The target was hydrogenase maturation factor HypD from Rhodobacter capsulatus.

Target sequence: MKFASEFRDPALAKGLLAEIARLADQIGATAEKPVHIMEICGGHTHSIFRYGLDKLIHPGIEFIHGPGCPVCVLPRARVDECIEIAGRPEVIFCTFGDAMRVPGSKLSLMQAKAAGADIRMVYSPLDALELARRNPGREVVFFGLGFETTTPSTALAIQQAAREGLANFSVFCNHITVPEPIRALLDDPYMRLDGFIGPGHVSMVIGIHPYDFIAEDYGKPLVVAGFEPTDLLQSVLMVLRQISQGRAAIENQYARVVPEHGNRVSLAAIADVYERRPSFEWRGLGEIDASGLRIRAAYRAHDAEEKFGVGYAGQRAAVEEAEGCACGAVMTGRMKPVACAQFGKGCTPEMPLGALMVSSEGACAAYWQYGGARAAE

Starting nanobody binder, numbered sequentially along the chain: QVQLQESGGGLVQPGGSLRLSCAASGFKFSDYGMSWVRQAPGEGREWVSSISYRGSKTYYADSVKGRFTIARDNVKNTLYLLMDSLKSDDTAVYYCAKDIYSTWEGPFDYWGQGTQVTVSS

Modelled complex:
Amino acid sequence: MKFASEFRDPALAKGLLAEIARLADQIGATAEKPVHIMEICGGHTHSIFRYGLDKLIHPGIEFIHGPGCPVCVLPRARVDECIEIAGRPEVIFCTFGDAMRVPGSKLSLMQAKAAGADIRMVYSPLDALELARRNPGREVVFFGLGFETTTPSTALAIQQAAREGLANFSVFCNHITVPEPIRALLDDPYMRLDGFIGPGHVSMVIGIHPYDFIAEDYGKPLVVAGFEPTDLLQSVLMVLRQISQGRAAIENQYARVVPEHGNRVSLAAIADVYERRPSFEWRGLGEIDASGLRIRAAYRAHDAEEKFGVGYAGQRAAVEEAEGCACGAVMTGRMKPVACAQFGKGCTPEMPLGALMVSSEGACAAYWQYGGARAAE
Amino acid sequence: QVQLQESGGGLVQPGGSLRLSCAASGFKFSDYGMSWVRQAPGEGREWVSSISYRGSKTYYADSVKGRFTIARDNVKNTLYLLMDSLKSDDTAVYYCAKDIYSTWEGPFDYWGQGTQVTVSS
């Protein structure tokens, strides 16, 4: 079995799998009535598929792939707004590579680059800041995309630009938060979630307490997990123990890395630079209250939405998803990727119709890469 | 727009009591932890007390334990600080603060304007 042989400690993994199976049987979990465990972070989604954990684990345990992939939840309207900014002759538009292939209403950023827009792939907001220093006659715009793992570095770049008086650096802010979409999913009566694998890297920034409402208000256990296969197996076991005992708490399996109260320096930078938007659009999930970040008035000179009158500072048009795209149904767990009519036909990693096919952490992309062997089983 | 407005400060004698209030608007108050932070003249800000979003957990700085009580009313969107056995060392501007992620003790993304508490004879 290819996936099991890649474990660093096969004996520990076998013991964890056996104990998971024992608890799943004790709970009465079956393939017909499974325990649904959502992994929130795309990194956990990748590890689960790479090591085949969903096939190795008891058939009464079903993993639900959560919204913790920022590329996957990027609305078409935000791509269109990026292209509008990048189309200006004075602009150098800087983005992470993952975002370049996300479909807009007409073009992706990659297609806009091929059509002549000055769009540059960067690996951090500091790369964009350096471009602004080197190009004082140009407007350098960084696409601020991601959850709390990335929001601190963008905040630091904004703070640094302000300290230097660097007037030609701005950010098109699409930073989003983890807790709010999880609350929205738990309020959805079609989502049957029994427990959670909490994000490892986001929790290094925000700690574990932002998840307290999941246990206290919804009665669901959450375990913050590391990324090794045995970290994930131990975290599943911890979720099942809570279920079997009729309790719900937030537990930290990744305490060797994740501090209980998060990173104070990172959180201070976030609090200084950003405030919450009243509402924010999520591809496939709709509008979610308090789930997006905007740049504070104190840093307005570095807010690309304000500078160019675009996005939430401009007049937003409603943008429908591409005809035949089922990303919303896949994202919410209502449809498997392979059940989508476009999967492998009109939607491929080379020619993605929807955002879930773009990132390797997206559910459709994961099924494309690994799902053939899995579907045969 | 988030707004936090403190009230209830004033001049009080040592050993006296005050009740501070903070009216909150522009966000879903019941989703967030809230705190009181004070600043004495010429000093930095000092965390005083925090309360969880449901009000089920409360935390106090050692300097105020047993004398101060934090409470919240999620129907009225109001945070309270009941201060008893006041000392001259409690003289400060008291701020209501919204927790950015319910991380307790800060950092905070919004602050009120503050209300002055003066403890003197």

All structures and binding effects described here were predicted by computation, and none was measured.

## Mutant 1

Carrying p.Ile100Arg/p.Thr103Phe, the binder was predicted to attach far less firmly than the starting design. In its CDR3 loop, Ile100 had rested against target Ile270 and Ala271, and Thr103 had made a backbone hydrogen bond with target His261. The mutant could not be placed reliably, so a mismatch between charged arginine and that nonpolar patch remained only a possibility.

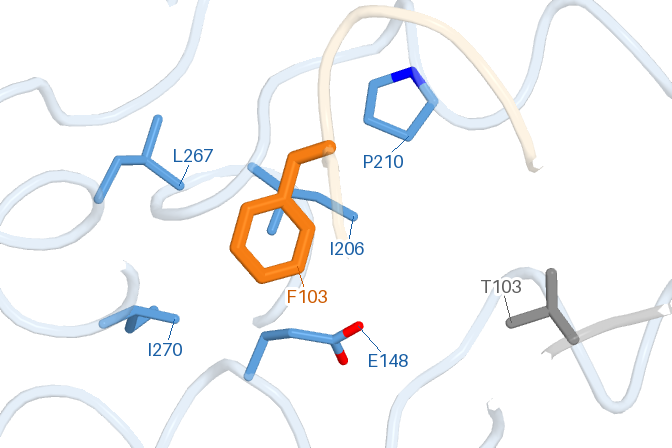
The p.Thr103Phe swap, old binder overlaid on the new pose, with the old side chain gray, the new one orange, and target Glu148, Ile206, Pro210, Leu267 and Ile270 blue. Dashes in these pictures mark polar contacts in a single prediction; the text goes by what most predictions agree on, which may be fewer bonds.

## Mutant 2

The predicted affinity of p.Ile100Phe/p.Glu105Met rose slightly above that of the starting design, making it the running best. Binder Phe100 kept the isoleucine's contacts and also reached target Arg276 and Leu293 with its ring, suggesting a fuller fit. Binder Met105, like the glutamate, only grazed target Arg264. Neither swap was tested alone.

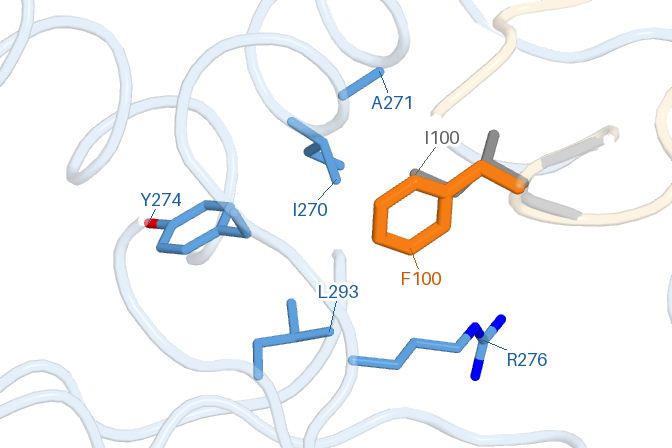
The p.Ile100Phe swap among target Ile270, Ala271, Tyr274, Arg276 and Leu293.

## Mutant 3

With p.Met105Leu on the binder, computed affinity roughly matched the running best, which was retained. Leucine lay against target His261 and made a backbone hydrogen bond with target Arg264. Binder Thr103 lost contact with target Pro210, perhaps offsetting these gains.

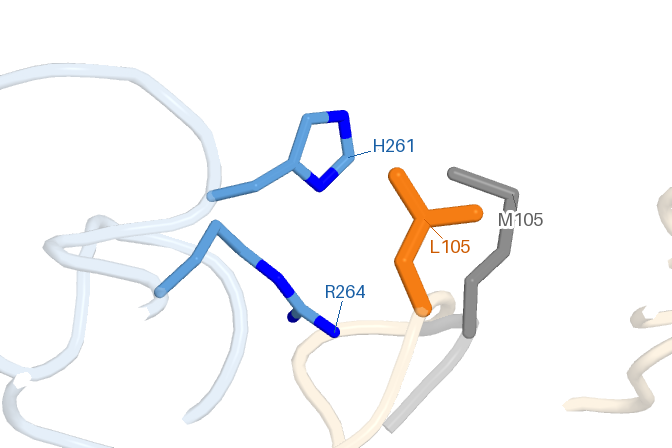
The p.Met105Leu swap beside target His261 and Arg264.

## Mutant 4

Per the model, p.Met105Glu/p.Pro107Leu lowered affinity, and it was not kept. Binder Glu105 gained a hydrogen bond to target His261 and a salt bridge to Arg264, while binder Leu107 preserved the proline's contacts with target Leu267 and Ala271. The contacts did not explain the loss, though proline's rigidity may have supported the loop.

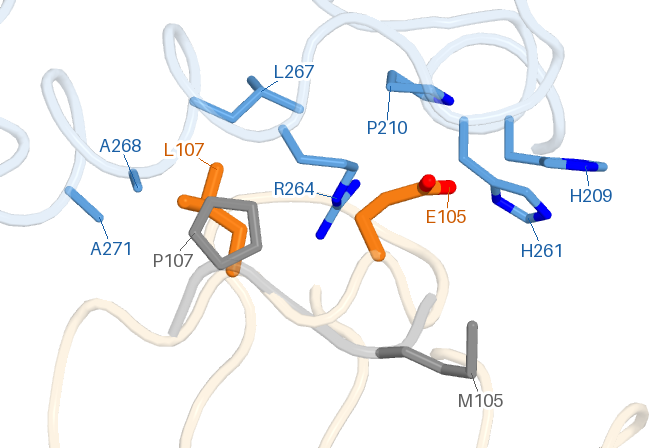
The p.Met105Glu/p.Pro107Leu swaps near target His261, Arg264, Leu267 and Ala271.

## Mutant 5

Given p.Trp104Glu/p.Met105Tyr, the mutant was expected to bind about as well as the running best, which stood. Binder position 104 traded contact with target His261 for a negative charge near target Asp212, and binder Tyr105 found no stable partner. The apparent repulsion carried no evident net cost.

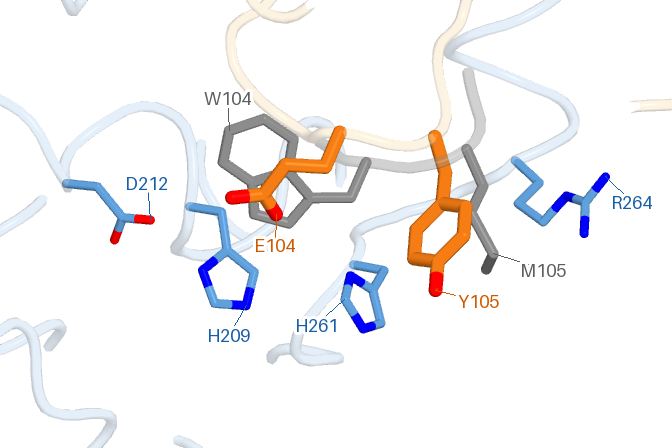
The p.Trp104Glu/p.Met105Tyr swaps with target His209, Asp212, His261 and Arg264.

## Mutant 6

Carrying p.Met105Glu/p.Gly106Asn, the binder was predicted to attach about as firmly as before, and neither swap was kept. Binder Gly106 had made a backbone hydrogen bond with target Arg264, whereas asparagine only brushed Arg264 and Leu267. Binder Glu105 made no lasting contact in its place, suggesting that the bond was dispensable.

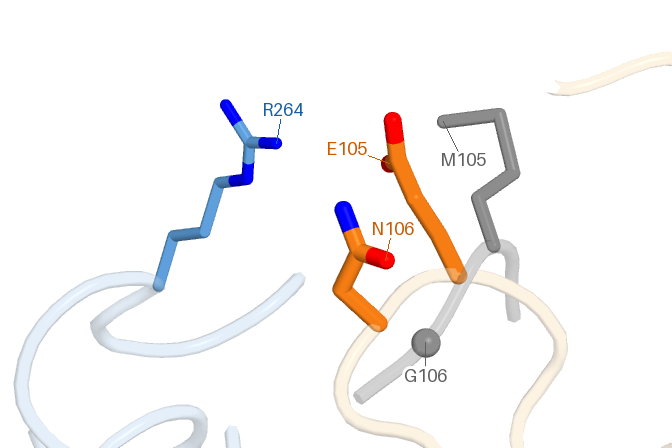
The p.Met105Glu/p.Gly106Asn swaps beside target Arg264.

## Mutant 7

The modelled affinity of p.Ser102Ala/p.Met105Glu edged above the running best, and both swaps were carried forward. Binder position 102 gave up faint contact with target His209 and Pro210, while binder position 105 moved from skimming target Arg264 to skimming His261. Nothing in these contacts accounted for the small gain.

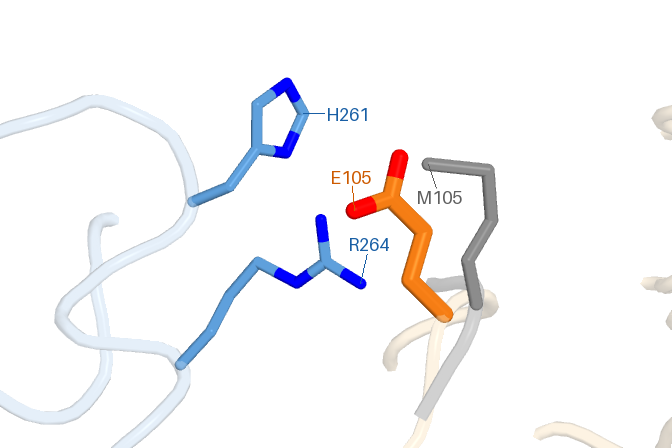
The p.Met105Glu swap near target His261 and Arg264.

## Mutant 8

With p.Ser56Gly/p.Ala102Ser on the binder, computed affinity fell far below the running best. Binder Ser56, in CDR2, had lightly touched target Glu216, and glycine did not. The pose shifted, separating binder Tyr101 from target Pro179 and Pro210, and binder Thr103 from target His209. Because earlier designs had tolerated Ser102, glycine's flexibility was the likelier cause, although it was not isolated.

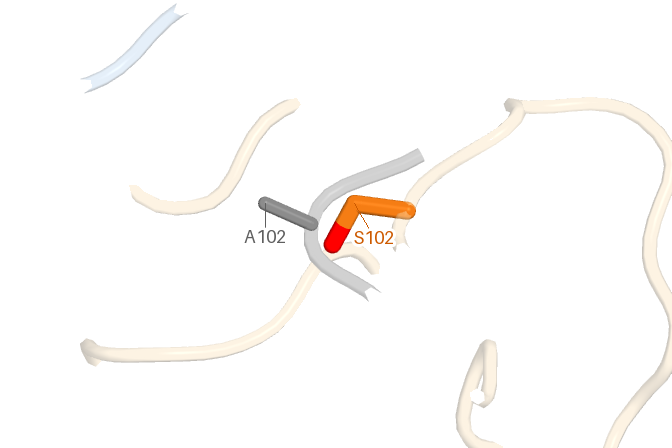
The p.Ala102Ser swap, with no target residue near enough to draw.

## Mutant 9

Per the model, p.Lys98Arg/p.Asp99Glu/p.Ala102Ser probably lowered affinity, and the running best stood. Binder position 98 no longer held a positive charge near target Arg276, and position 99 stayed out of contact. However, binder Tyr53 lost its hydrogen bonds to target Glu216 and Asp217, and binder Lys57 its salt bridge to Glu216. These CDR2 losses may have outweighed the relief and the contacts gained elsewhere.

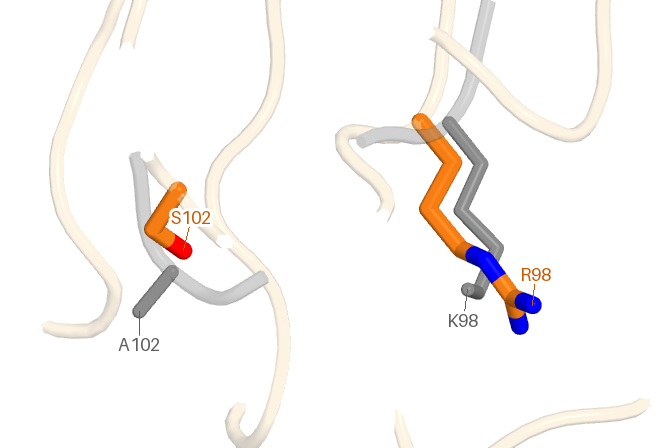
The p.Lys98Arg/p.Ala102Ser swaps, with no target residue within drawing range.

## Mutant 10

Given p.Ala102Ser/p.Trp104Arg, the mutant was expected to fall short of the running best in binding. Binder Trp104 had leaned on target His209, whereas arginine found no steady partner, and binder Thr103 also left that histidine. Binder Ser102 barely reached it. Poorer coverage of target His209 may have mattered, despite added packing by binder Phe100 and Tyr101.

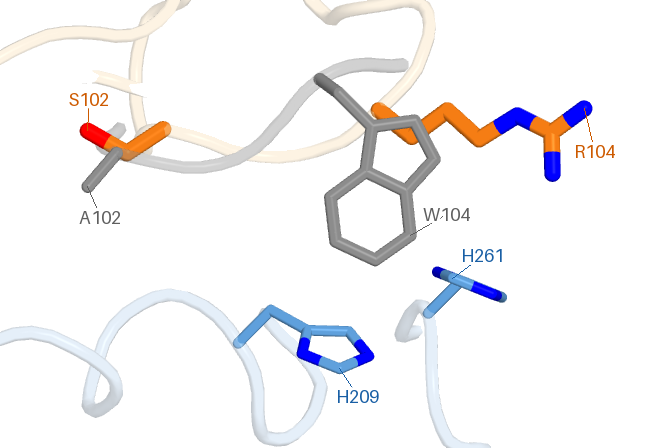
The p.Ala102Ser/p.Trp104Arg swaps near target His209 and His261.

## Mutant 11

Carrying p.Ala102Ser/p.Trp104Pro/p.Glu105Tyr, the binder was predicted to attach slightly more firmly and became the running best. Proline lacked the tryptophan's contact with target His209, but binder Tyr105 settled against both His209 and His261 and made a backbone hydrogen bond with target Arg264. Its ring appeared to take over from the tryptophan, although the same tyrosine had not engaged in mutant 5, so its neighbours likely mattered.

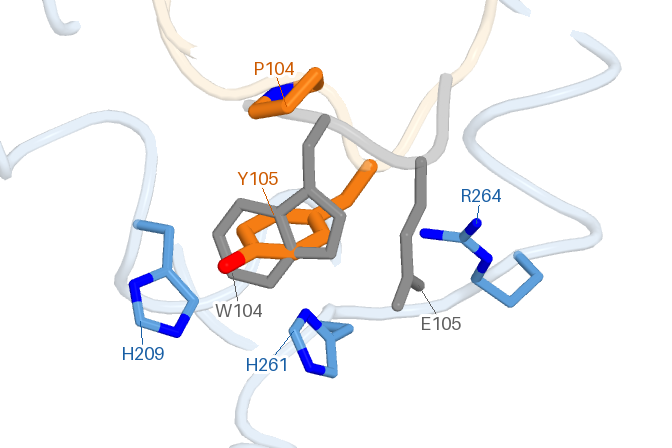
The p.Trp104Pro/p.Glu105Tyr swaps with target His209, His261 and Arg264.

## Mutant 12

The predicted affinity of p.Tyr101Trp/p.Pro104Trp/p.Tyr105Glu sank below the running best. Binder Tyr101 had hydrogen-bonded to target Glu148 while nestling among Pro179, Ile206 and Pro210. Trp101, bulkier and lacking the hydroxyl, touched target Glu148, Ile206 and Leu267 but lost the bond and the prolines. Binder Glu105 paired with target Arg264, leaving His209 to binder Trp104. Losing either tyrosine could have contributed.

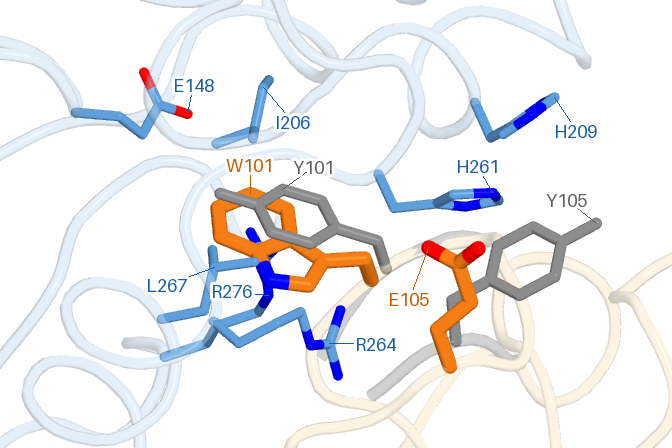
The p.Tyr101Trp/p.Tyr105Glu swaps among target Glu148, Ile206, His209, His261, Arg264 and Leu267.

## Mutant 13

With p.Tyr59Arg/p.Pro104Trp/p.Tyr105Glu on the binder, computed affinity decreased slightly relative to the running best. Binder positions 59 and 104 had no stable target contact before or after. Binder Glu105 hydrogen-bonded to target His261 but lacked the tyrosine's contact with His209, a plausible source of the small loss.

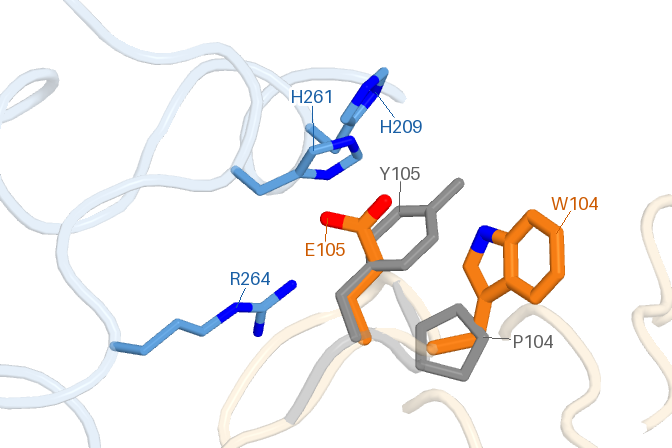
The p.Pro104Trp/p.Tyr105Glu swaps beside target His209, His261 and Arg264.

## Mutant 14

Per the model, p.Ser102Asn/p.Pro104Trp/p.Tyr105Glu slightly lowered affinity, and it was set aside. Binder Asn102 remained peripheral, binder Trp104 engaged target His209 and Asp212, and binder Glu105 formed a salt bridge with target Arg264. These additions apparently did not make up for removing the Tyr105 ring and for binder Tyr101 parting from target Pro179 and Pro210.

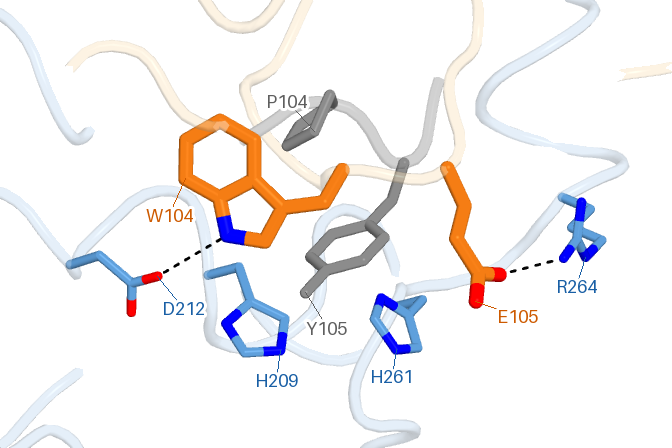
The p.Pro104Trp/p.Tyr105Glu swaps with target His209, Asp212, His261 and Arg264.

## Mutant 15

Given p.Pro104His/p.Tyr105Glu, the mutant was expected to bind less well than the running best. Binder His104, like the proline, made no lasting contact, and binder Glu105 held target His261 but not His209. Neither position now covered target His209, which may explain the decline, though binder Tyr53 also lost its hydrogen bond to target Glu216.

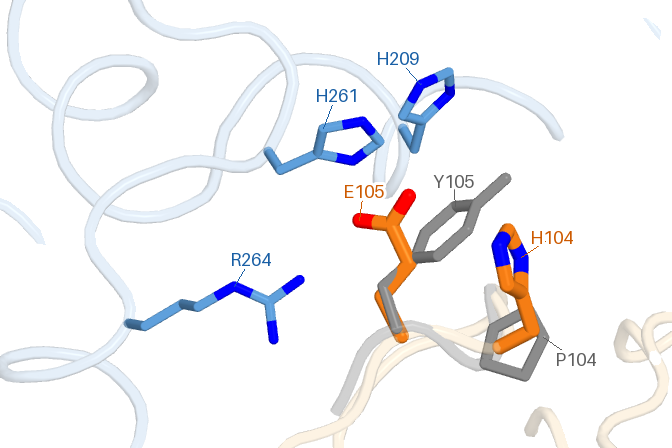
The p.Pro104His/p.Tyr105Glu swaps near target His209, His261 and Arg264.

## Mutant 16

Carrying p.Thr103Ser/p.Pro104Trp, the binder was predicted to attach slightly more firmly, and both swaps entered the running best. Binder Ser103 kept the threonine's contact with target His209 but not Asp212, and binder Trp104 joined it at the histidine. Binder Ser102 and Tyr105 gained hydrogen bonds to the backbones of target Pro210 and Ile206, respectively. Together, the swaps may have let the loop seat more closely.

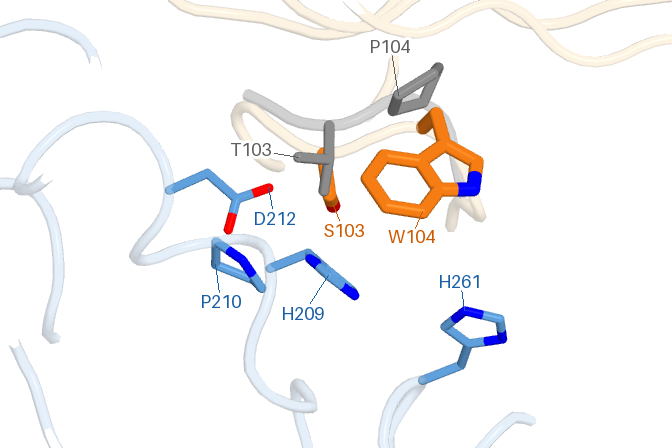
The p.Thr103Ser/p.Pro104Trp swaps among target His209, Pro210, Asp212 and His261.

## Mutant 17

The modelled affinity of p.Ser102Asp/p.Ser103Thr/p.Tyr105Glu sank far below the running best. Binder Asp102 lost the serine's bond to target Pro210 and brought a negative charge close to target Asp212. Binder Thr103 slipped off target His209, and binder Glu105 replaced the tyrosine's packing and hydrogen bonds with a salt bridge to target Arg264. Repulsion and lost packing plausibly acted together.

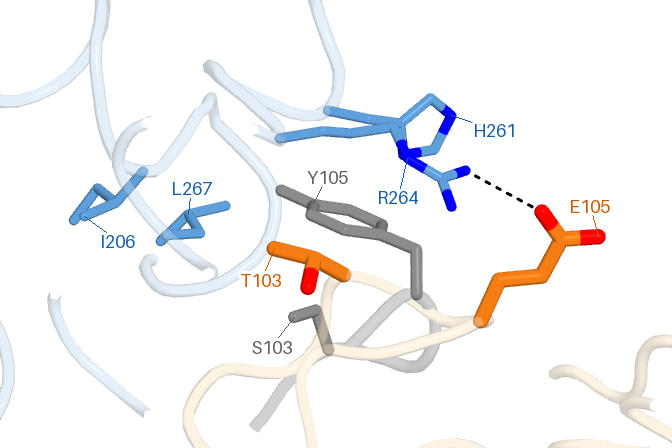
The p.Ser103Thr/p.Tyr105Glu swaps, old binder overlaid on the new pose, with target Ile206, His261, Arg264 and Leu267.

## Mutant 18

With p.Tyr110Arg on the binder, computed affinity decreased relative to the running best. The tyrosine had lain against target Glu275 and hydrogen-bonded to it. Arginine formed a salt bridge there but also approached target Arg296, and binder Lys57 lost its pairing with target Glu216. A neutral ring seemed better suited to this patch of mixed charge.

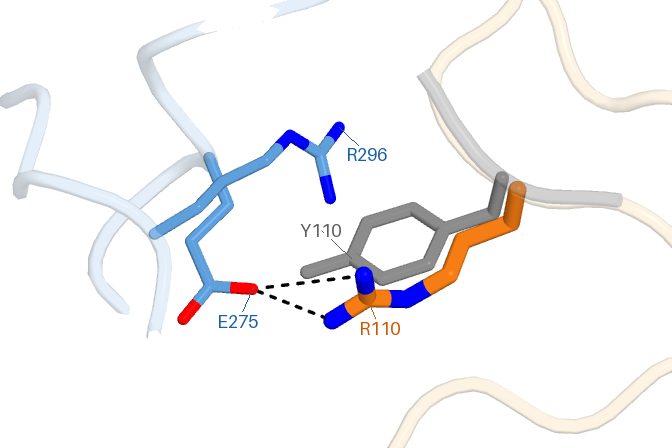
The p.Tyr110Arg swap beside target Glu275 and Arg296.

## Overall best design

Mutant 16 was the overall best. It differed from the start by p.Ile100Phe/p.Thr103Ser/p.Glu105Tyr and, although each accepted step was slight, was predicted to bind far better, with a confidently modelled interface.

Final binder sequence: QVQLQESGGGLVQPGGSLRLSCAASGFKFSDYGMSWVRQAPGEGREWVSSISYRGSKTYYADSVKGRFTIARDNVKNTLYLLMDSLKSDDTAVYYCAKDFYSSWYGPFDYWGQGTQVTVSS

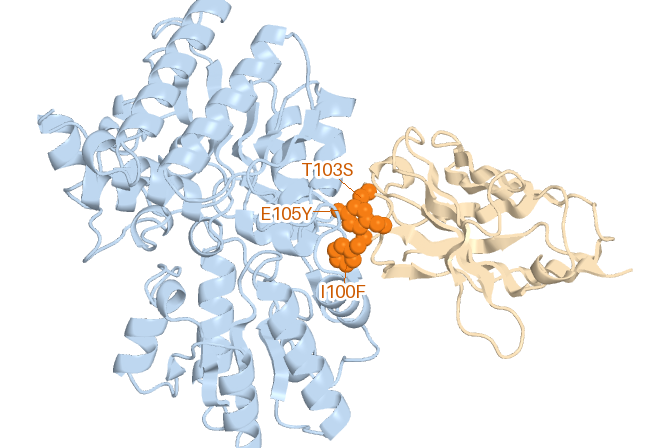
The whole final complex, target pale blue and binder pale orange, with the p.Ile100Phe/p.Thr103Ser/p.Glu105Tyr side chains as orange spheres.

The predictions favored an aromatic CDR3 on the binder: Phe100 on target Ile270, Ala271, Arg276 and Leu293; Tyr101 bonded to target Glu148 amid nonpolar residues; Tyr105 across target His209 and His261; and Tyr110 on target Glu275. Small neutral side chains suited binder positions 102 and 103, and proline suited 107, while Trp104 was replaceable in some settings. Outside CDR3, the favored design retained binder Asp31 against target Arg183, and binder Tyr53, Arg54 and Lys57 against the target's acidic patch of Asp212, Glu216 and Asp217.

The predictions disfavored arginine at binder position 110 and, on evidence from combined swaps only, Gly56, Arg100 with Phe103, Trp101, Asp102, Arg104 and Leu107. Every mutant that exchanged binder Tyr105 for glutamate was also predicted to bind less well, even when it gained a salt bridge. On this surface, the predictions favored keeping CDR3's aromatic packing and neutral hydrogen bonds over trading them for new charge pairs.